The target was a thioredoxin-like fold domain-containing protein from Vagococcus. The site combined its N-terminal stretch with a helix end and several loops, and the binder was an antibody Fv.

Target sequence: MNMGMTEVDTTKVDNNLGIIYGSDSAPVTIIEYINLRCPYCKQWWDERSPLIDKYVAEGKVKQVIKLFDKEKESLQRGNVMHQYVPNNMTAKEAIAKIYDTQDQWGDLSLDGVAEFAVNKLGLDRQPETESMTKKIAEECKENGVFFIPTMVINDHVFDQKISDEDLVSLLEKK

Starting Fv: VH: QITLKESGPTLVKPTQTLTLTCTVSGFSLTDDSVHWIRQPPGKALEWLGVISKHGWKYYNAAFMSRLTITKDNSKNQVVLTMNNMDPVDTATYYCARLNPGRKGFKYWGQGTLVTVSS VL: DIQMTQSPSSLSASVGDRVTITCKASQDIEHLLAWYQQKPGKAPKLLIYDASKRATGVPDRFSGSGYGTDFTFTISSLQPEDIATYFCQQNYMHPYTFGQGTKLEIK

Structure prediction before any mutation:
């Protein structure tokens, strides 16, 4: 368990800020703070998306994906890629392409990352995403989310190491 | 309104076990964590550990082998136990609450000086 | 563990002076730094959090700045009641660690 998870202020998590999948009427909301350059965020995405997608499709879970711009040098390439993720139903397809090619763009210059997004991935820069990612970064400064990936369900905060059993328990509102 | 208060012995002999109780008011132990921090006379503060709102415990590795933190939510009490006390453990012991979101330690107990001597 | 190193260890200044204290972290802690005032026999008092934000009720003569590893705490116009020891502290990761303190005295 990540020791920094105990200091997150879950009362300052906006359930409507980010890329949203599923219904506002779903009984459970999962918040996901991720960066597209982070290998552990890719691990969470690759390993748990099938499970979460199932609950979203069944109307049991609302998913809010928060693309978290980090100031750490190694993660700034992810910040560039965040600007190429549309805020609509095609977002997960874009994220999957970006994660699947992470080892090809993850060490390019910031301009090289932008060129890769357009020329290799066929993605367009998303001006509205810039406003959203700025708000997410401000939210993290206020609520103390620092490590990635960080997930929030109600007052429970966890990372990618959560067991399948514990994750299912939270997603089923037990 | 939010308060924390340390209580327990002020004199302990070497090798004995120290037990301190932090009694809290103005917030619930199910909503916030409580930290233990000590200050040897004339020296820097040392973070000892934390017990979370969910009961998870995290200890400073330097003290981990002899330190236990427990709580009773219904009594609003957090208990520090430190085994095998030594004169170098002479310090003022504080319990404190970190503002949610990593916003610093705003609320501290008054502290209790524990002297370890024969 | 993250080491927090303050400079200077002690400082003597006159009422009205600008006082500056620095704190260096042994690794990048982003903005996750706090400053405390401690008077003899008292618990620390939080002055600054997030490197630059004043805690509620703290006079505006107290300020902080910095990011990463190098941080500065400033008293813009020293007052007699500001005699104390000042500490920095990182909120980045456990164990939370404190600077050794800067003892501030009035000339």

Every structure and binding effect described here was predicted by computation, and none was measured. Binder residues carry H: for the heavy chain or L: for the light chain, and target residues have no prefix. Numbering is sequential along each chain.

In the starting model, CDR-H3 and CDR-L3 met around E7, light-chain side chains lay against F146, and CDR-H2 reached T6, D155 and H156. K70 and E142 formed salt bridges with the light chain.

Variant 1 carried L to P at position L:32 and H to Y at position L:94; the binder was now predicted to bind far more readily. L:P32 lay against F146, as the leucine had. L:H94 had touched M3 and hydrogen-bonded to E7, whereas the longer tyrosine rested on N2 and G4 and bonded to both T6 and E7. H:R102 gained a hydrogen bond to the M3 backbone, and L:Y96 lost its bond to E7. Tyrosine's reach and proline's rigidity may both have helped. This became the best design so far.

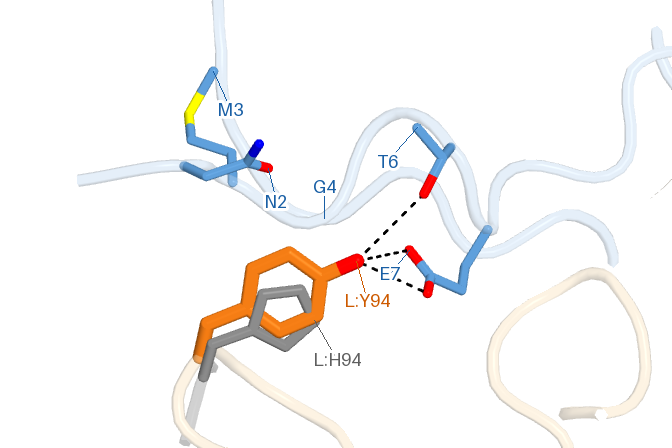
H to Y at position L:94 beside N2, M3, G4, T6 and E7, with the old side chain gray, the new one orange and target residues blue. These views use one predicted model apiece and draw its polar contacts as dashes; a bond that most other predictions lack is treated as absent in the text.

Variant 2, Y to R at position H:58 with Y to E at position L:92, was flagged sharply down in predicted affinity. H:Y58 had rested on N2, and L:Y92 on F146 and F147. The variant could not be placed reliably, so its contacts were unknown. A carboxylate would probably be a poor partner for phenylalanine rings.

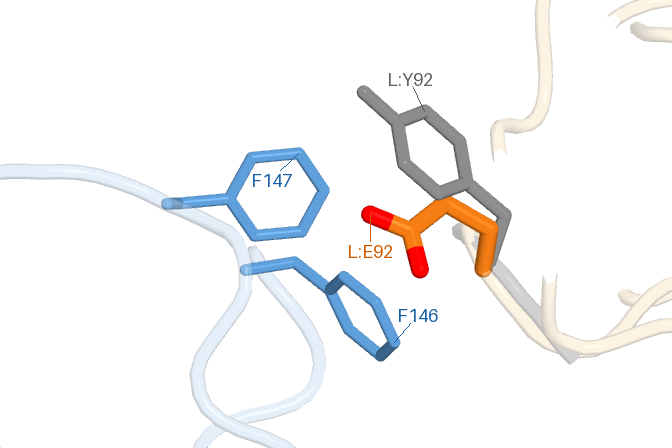
Y to E at position L:92, drawn on the earlier design's pose beside F146 and F147.

Variant 3, with R to L at position H:102 and P to M at position L:32, was expected to bind far less avidly than the best design so far. H:R102 had hydrogen-bonded to the backbones of M3, G4 and G144 and, like L:P32, touched F146. No dependable pose emerged. Leucine's side chain cannot donate hydrogen bonds, which may account for part of the drop.

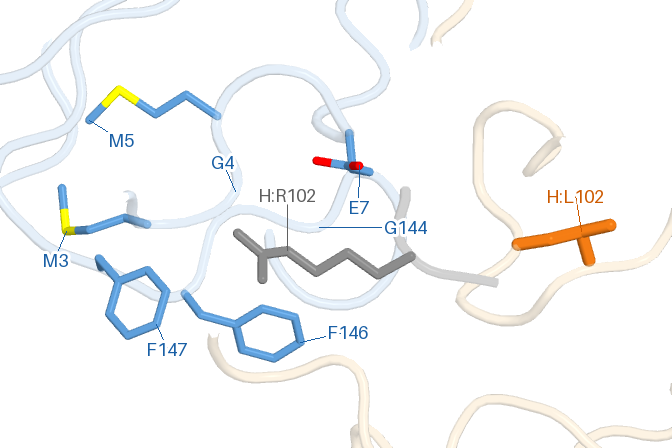
R to L at position H:102, overlaid on the earlier design's pose near M3, G4, G144 and F146.

In variant 4, W to D at position H:56 with H to V at position L:31 seemed to enhance predicted affinity. The tryptophan had only grazed T6, and the aspartate made no lasting contact. L:V31 gave up the histidine's contact with K141 but stayed on F146, where a nonpolar side chain plausibly fitted better. H:H54 also settled against D155, and H:Y58 against T6. Both mutations were carried forward.

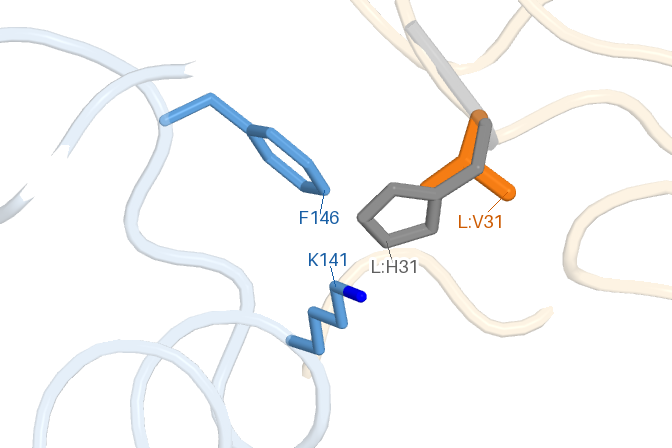
H to V at position L:31, with K141 and F146.

Variant 5 carried R to G at position H:102 and P to L at position L:32; the binder was predicted to bind far less readily. Glycine made a main-chain hydrogen bond with E7, but the arginine's links to M3, G4 and G144 disappeared, as did the salt bridges to K70 and E142. L:L32 touched both F146 and F147, apparently without compensating. The pair was dropped.

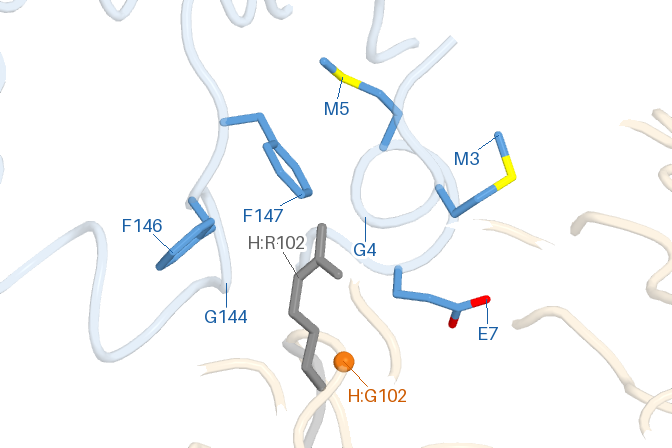
R to G at position H:102, with M3, G4, E7, G144 and F146.

For variant 6, H to K at position H:35 with G to N at position H:101, the computed affinity flag was down by a wide margin. H:H35 had only brushed E7, while H:G101 had bonded to it backbone to backbone. The new complex was too uncertain to read. Glycine permits tight turns and close approaches, which an added side chain might obstruct.

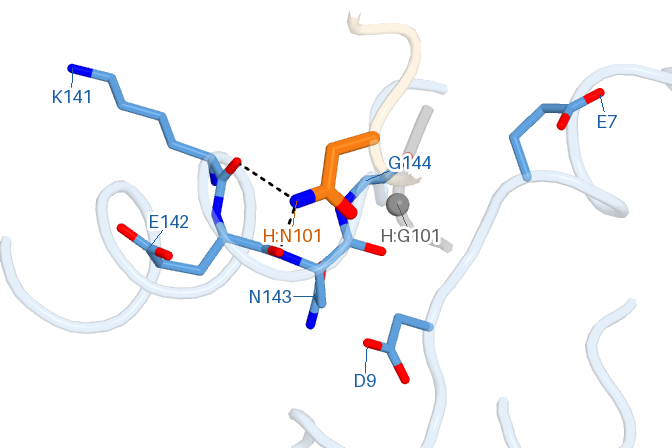
G to N at position H:101, with E7, D9 and K141 to G144.

Variant 7, with H to G at position H:54 and E to D at position L:30, was expected to bind less avidly than the best design so far. The shorter L:D30 kept both the K70 salt bridge and the F146 contact. Glycine, however, lost the histidine's hydrogen bond to the D155 backbone and its packing against D155 and H156, which looked the likelier cost. Bonds from L:Y67 to E71 and L:Y94 to T6 also went.

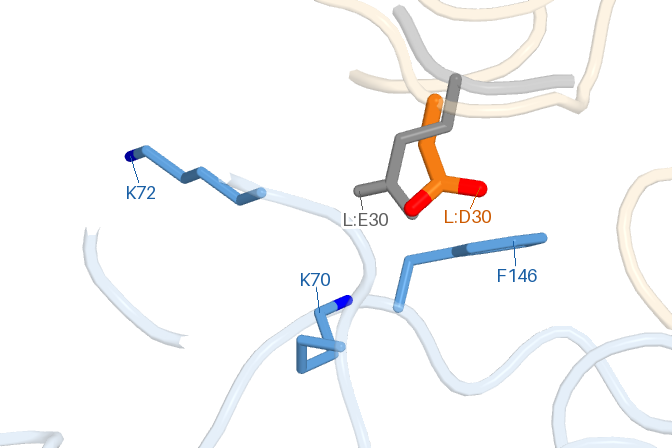
E to D at position L:30, with K70, K72 and F146.

In variant 8, D to Y at position H:32 with V to I at position L:31 appeared to raise modelled affinity. Neither residue at H:32 held a stable contact with the target. Isoleucine stayed on F146, perhaps covering the ring more fully than valine. H:S33 gained a hydrogen bond to E7, although the bonds from L:Y67 to E71 and L:Y94 to T6 were lost here too. The contacts did not clearly explain the gain. This became the best design so far.

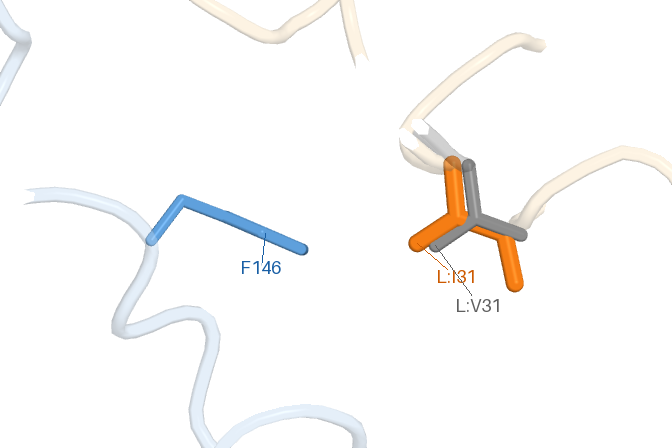
V to I at position L:31, beside F146.

Variant 9 carried S to E at position H:52 and Y to W at position L:96; the binder was predicted to bind about as before. Glutamate kept the serine's contact with T6 and added a hydrogen bond, but brought negative charge close to E7. Tryptophan packed against E7, which the tyrosine had only skimmed, while L:Y94 lost its own packing there. Gains and costs may have cancelled, and neither mutation was kept.

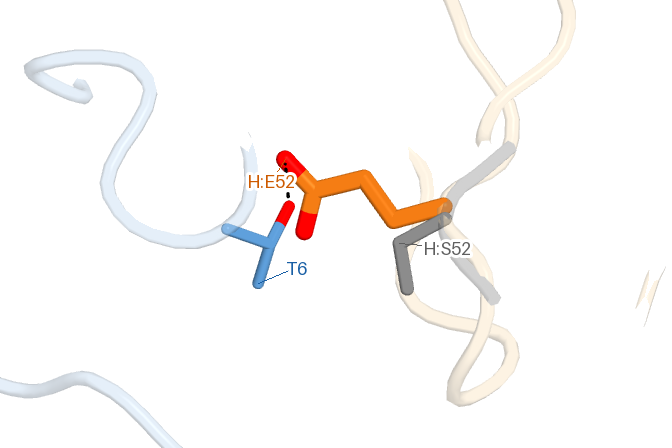
S to E at position H:52, beside T6.

Variant 10, Y to M at position L:92 with Y to K at position L:94, was flagged down in predicted affinity. Methionine preserved the contacts with F146 and F147. Lysine formed a salt bridge with E7 and a hydrogen bond to T6, but surrendered the tyrosine's packing on N2, G4 and E7 and its main-chain bond with N2. Pairing the charge may have been worth less than laying a ring along the N-terminal stretch.

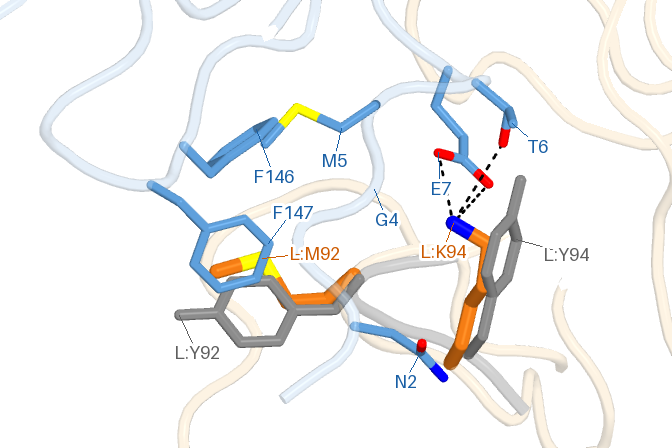
Y to K at position L:94 and Y to M at position L:92, with N2, G4, T6, E7, F146 and F147.

Variant 11, with K to D at position L:53 and Y to R at position L:96, was expected to bind less avidly than the best design so far. Reversing the charge at L:53 moved its salt bridge from E142 to K141. L:R96, like the tyrosine, scarcely reached E7, so its charge may have gone unpaired. The bonds from H:R102 to M3 and L:Y94 to N2 were also lost.

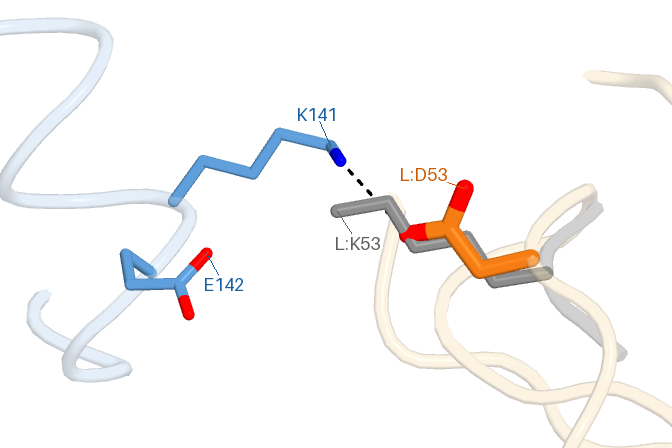
K to D at position L:53, with K141 and E142.

In variant 12, G to Y at position H:101 with Y to F at position L:92 seemed to diminish predicted affinity greatly. No trustworthy arrangement of the complex was found. Phenylalanine retained the ring that had met F146 and F147, so suspicion fell mainly on the bulky tyrosine, placed where the glycine backbone had bonded to E7.

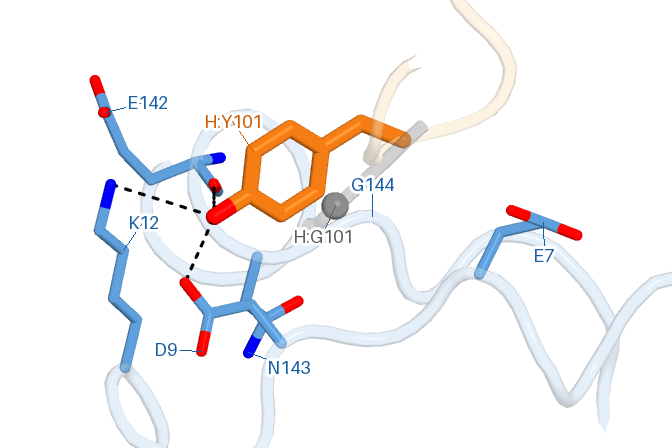
G to Y at position H:101, with E7, D9, K12 and E142 to G144.

Variant 13 carried K to S at position H:103 and Y to T at position L:94; the binder was predicted to bind much less readily. H:K103 had bonded to the K141 backbone and leaned on E142, while serine held no contact. Threonine touched M3 in place of N2, G4 and E7. The pose shifted, and H:R102 lost its bonds to M3 and G4. Both replacements were plausibly too short to reach the former partners.

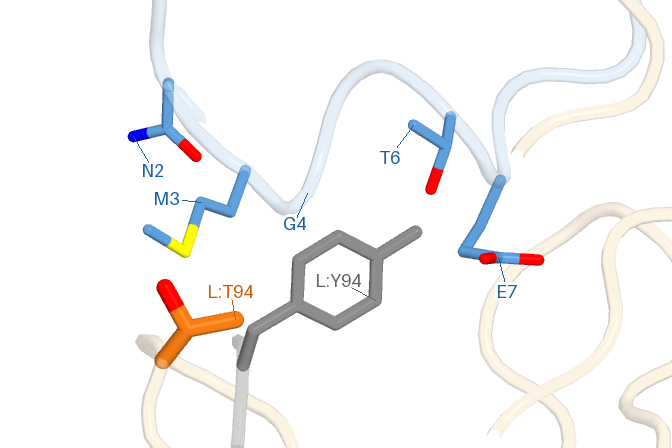
Y to T at position L:94, with N2, M3, G4, T6 and E7.

For variant 14, G to N at position H:101 with I to V at position L:31, the computed affinity flag was steeply down. The binder's placement was uncertain, leaving the fate of the H:101 bond to E7 and the L:31 contact with F146 unknown. Valine had already served at L:31 in variant 4, so asparagine was the more probable cause.

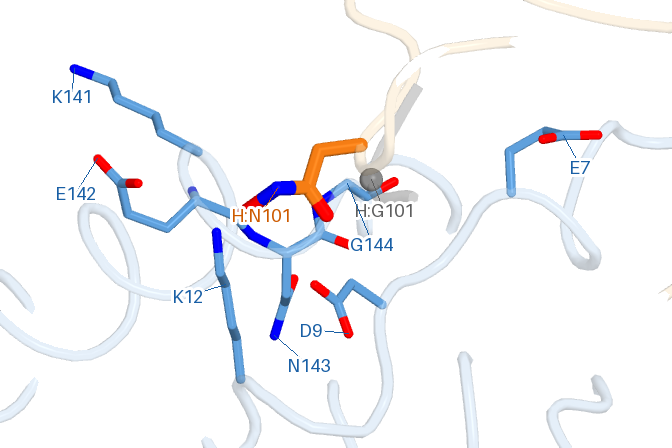
G to N at position H:101, with E7, D9, K12 and K141 to G144.

Variant 15, with S to D at position H:52 and Y to G at position L:92, was expected to bind less avidly than the best design so far. Aspartate stayed against T6 and added a hydrogen bond to it. Glycine left only glancing contacts with M3, G4 and F147, where tyrosine had covered F146 and F147, and the salt bridge from L:K53 to E142 disappeared. The missing ring probably contributed.

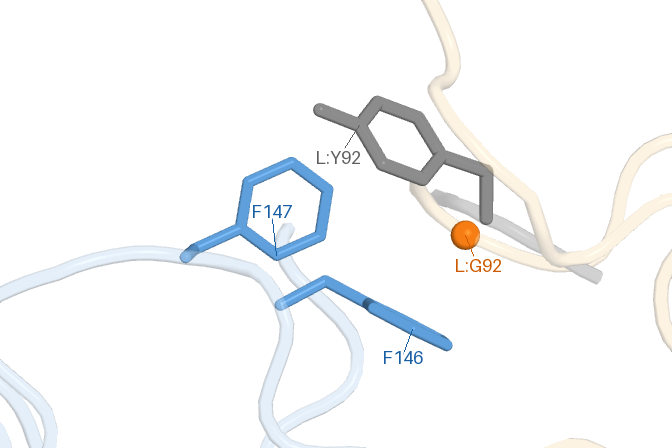
Y to G at position L:92, with F146 and F147.

In variant 16, S to P at position H:33 with L to R at position H:98 appeared to reduce modelled affinity severely. Arginine kept the leucine's packing on E7 and added a salt bridge. Proline merely grazed T6, and E7 lost its hydrogen bonds from both H:S33 and H:H35. The L:Y94 bond to N2 went as well. Crowding around E7 or a distorted CDR-H1 may have outweighed the new charge pair.

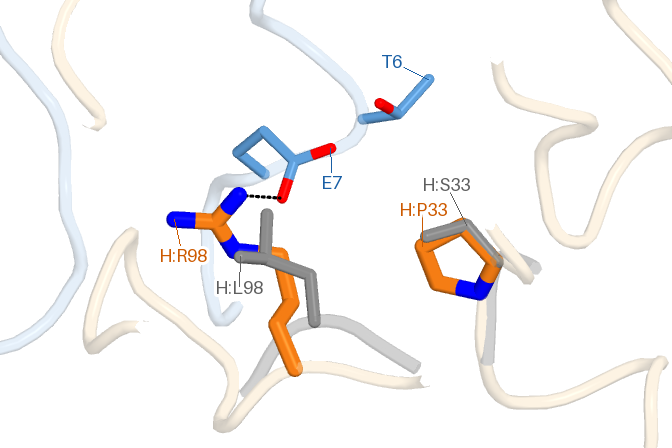
L to R at position H:98 and S to P at position H:33, with T6 and E7.

Variant 17 carried R to S at position H:102 and M to L at position L:93; the binder was predicted to bind less readily. Serine, like glycine earlier, made a main-chain bond with E7 but lacked the arginine's links to M3, G4 and G144. Leucine kept the methionine's contact with F147 and lost the one with M3. Both changes plausibly loosened the hold on the target's N-terminus.

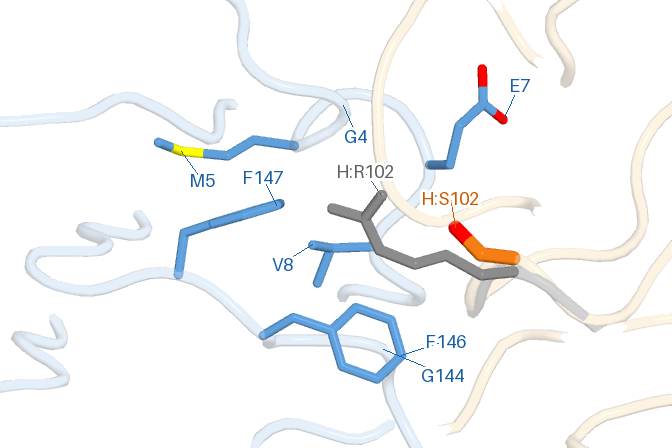
R to S at position H:102, with G4, E7, G144 and F146.

The best design overall was variant 8, predicted to bind far better than the start. It differed from the start by H:Y32, H:D56, L:I31, L:P32 and L:Y94, and its interface was modelled with confidence.

Final Fv: VH: QITLKESGPTLVKPTQTLTLTCTVSGFSLTDYSVHWIRQPPGKALEWLGVISKHGDKYYNAAFMSRLTITKDNSKNQVVLTMNNMDPVDTATYYCARLNPGRKGFKYWGQGTLVTVSS VL: DIQMTQSPSSLSASVGDRVTITCKASQDIEIPLAWYQQKPGKAPKLLIYDASKRATGVPDRFSGSGYGTDFTFTISSLQPEDIATYFCQQNYMYPYTFGQGTKLEIK

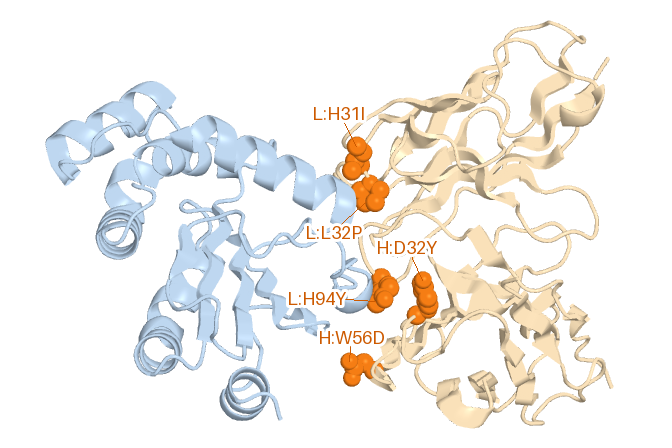
The whole final complex, with the target pale blue, the binder pale orange and side chains that differ from the start as orange spheres.

Because mutations came in pairs, preferences at single positions remained inferences. The predictions favored nonpolar cover for F146 and F147, supplied by L:I31, L:P32, L:Y92 and L:M93, and a tyrosine at L:94 lying along N2, G4 and E7. In CDR-H3 they favored glycine at H:101 against the E7 backbone, arginine at H:102 linking M3 and G4 to G144, and lysine at H:103 reaching the K141 backbone. E7 was best served by hydrogen bonds from H:S33, H:H35 and L:Y94, with nonpolar H:L98 alongside. At the edges, the favored design kept H:H54 on D155 and H156, an acid at L:30 facing K70, and a base at L:53 facing E142.

The predictions disfavored adding a side chain at H:101, shortening H:102 or H:103, and removing the rings at H:54, L:92 or L:94. Every variant that introduced lysine or arginine near E7 had lower predicted affinity, even when a salt bridge formed.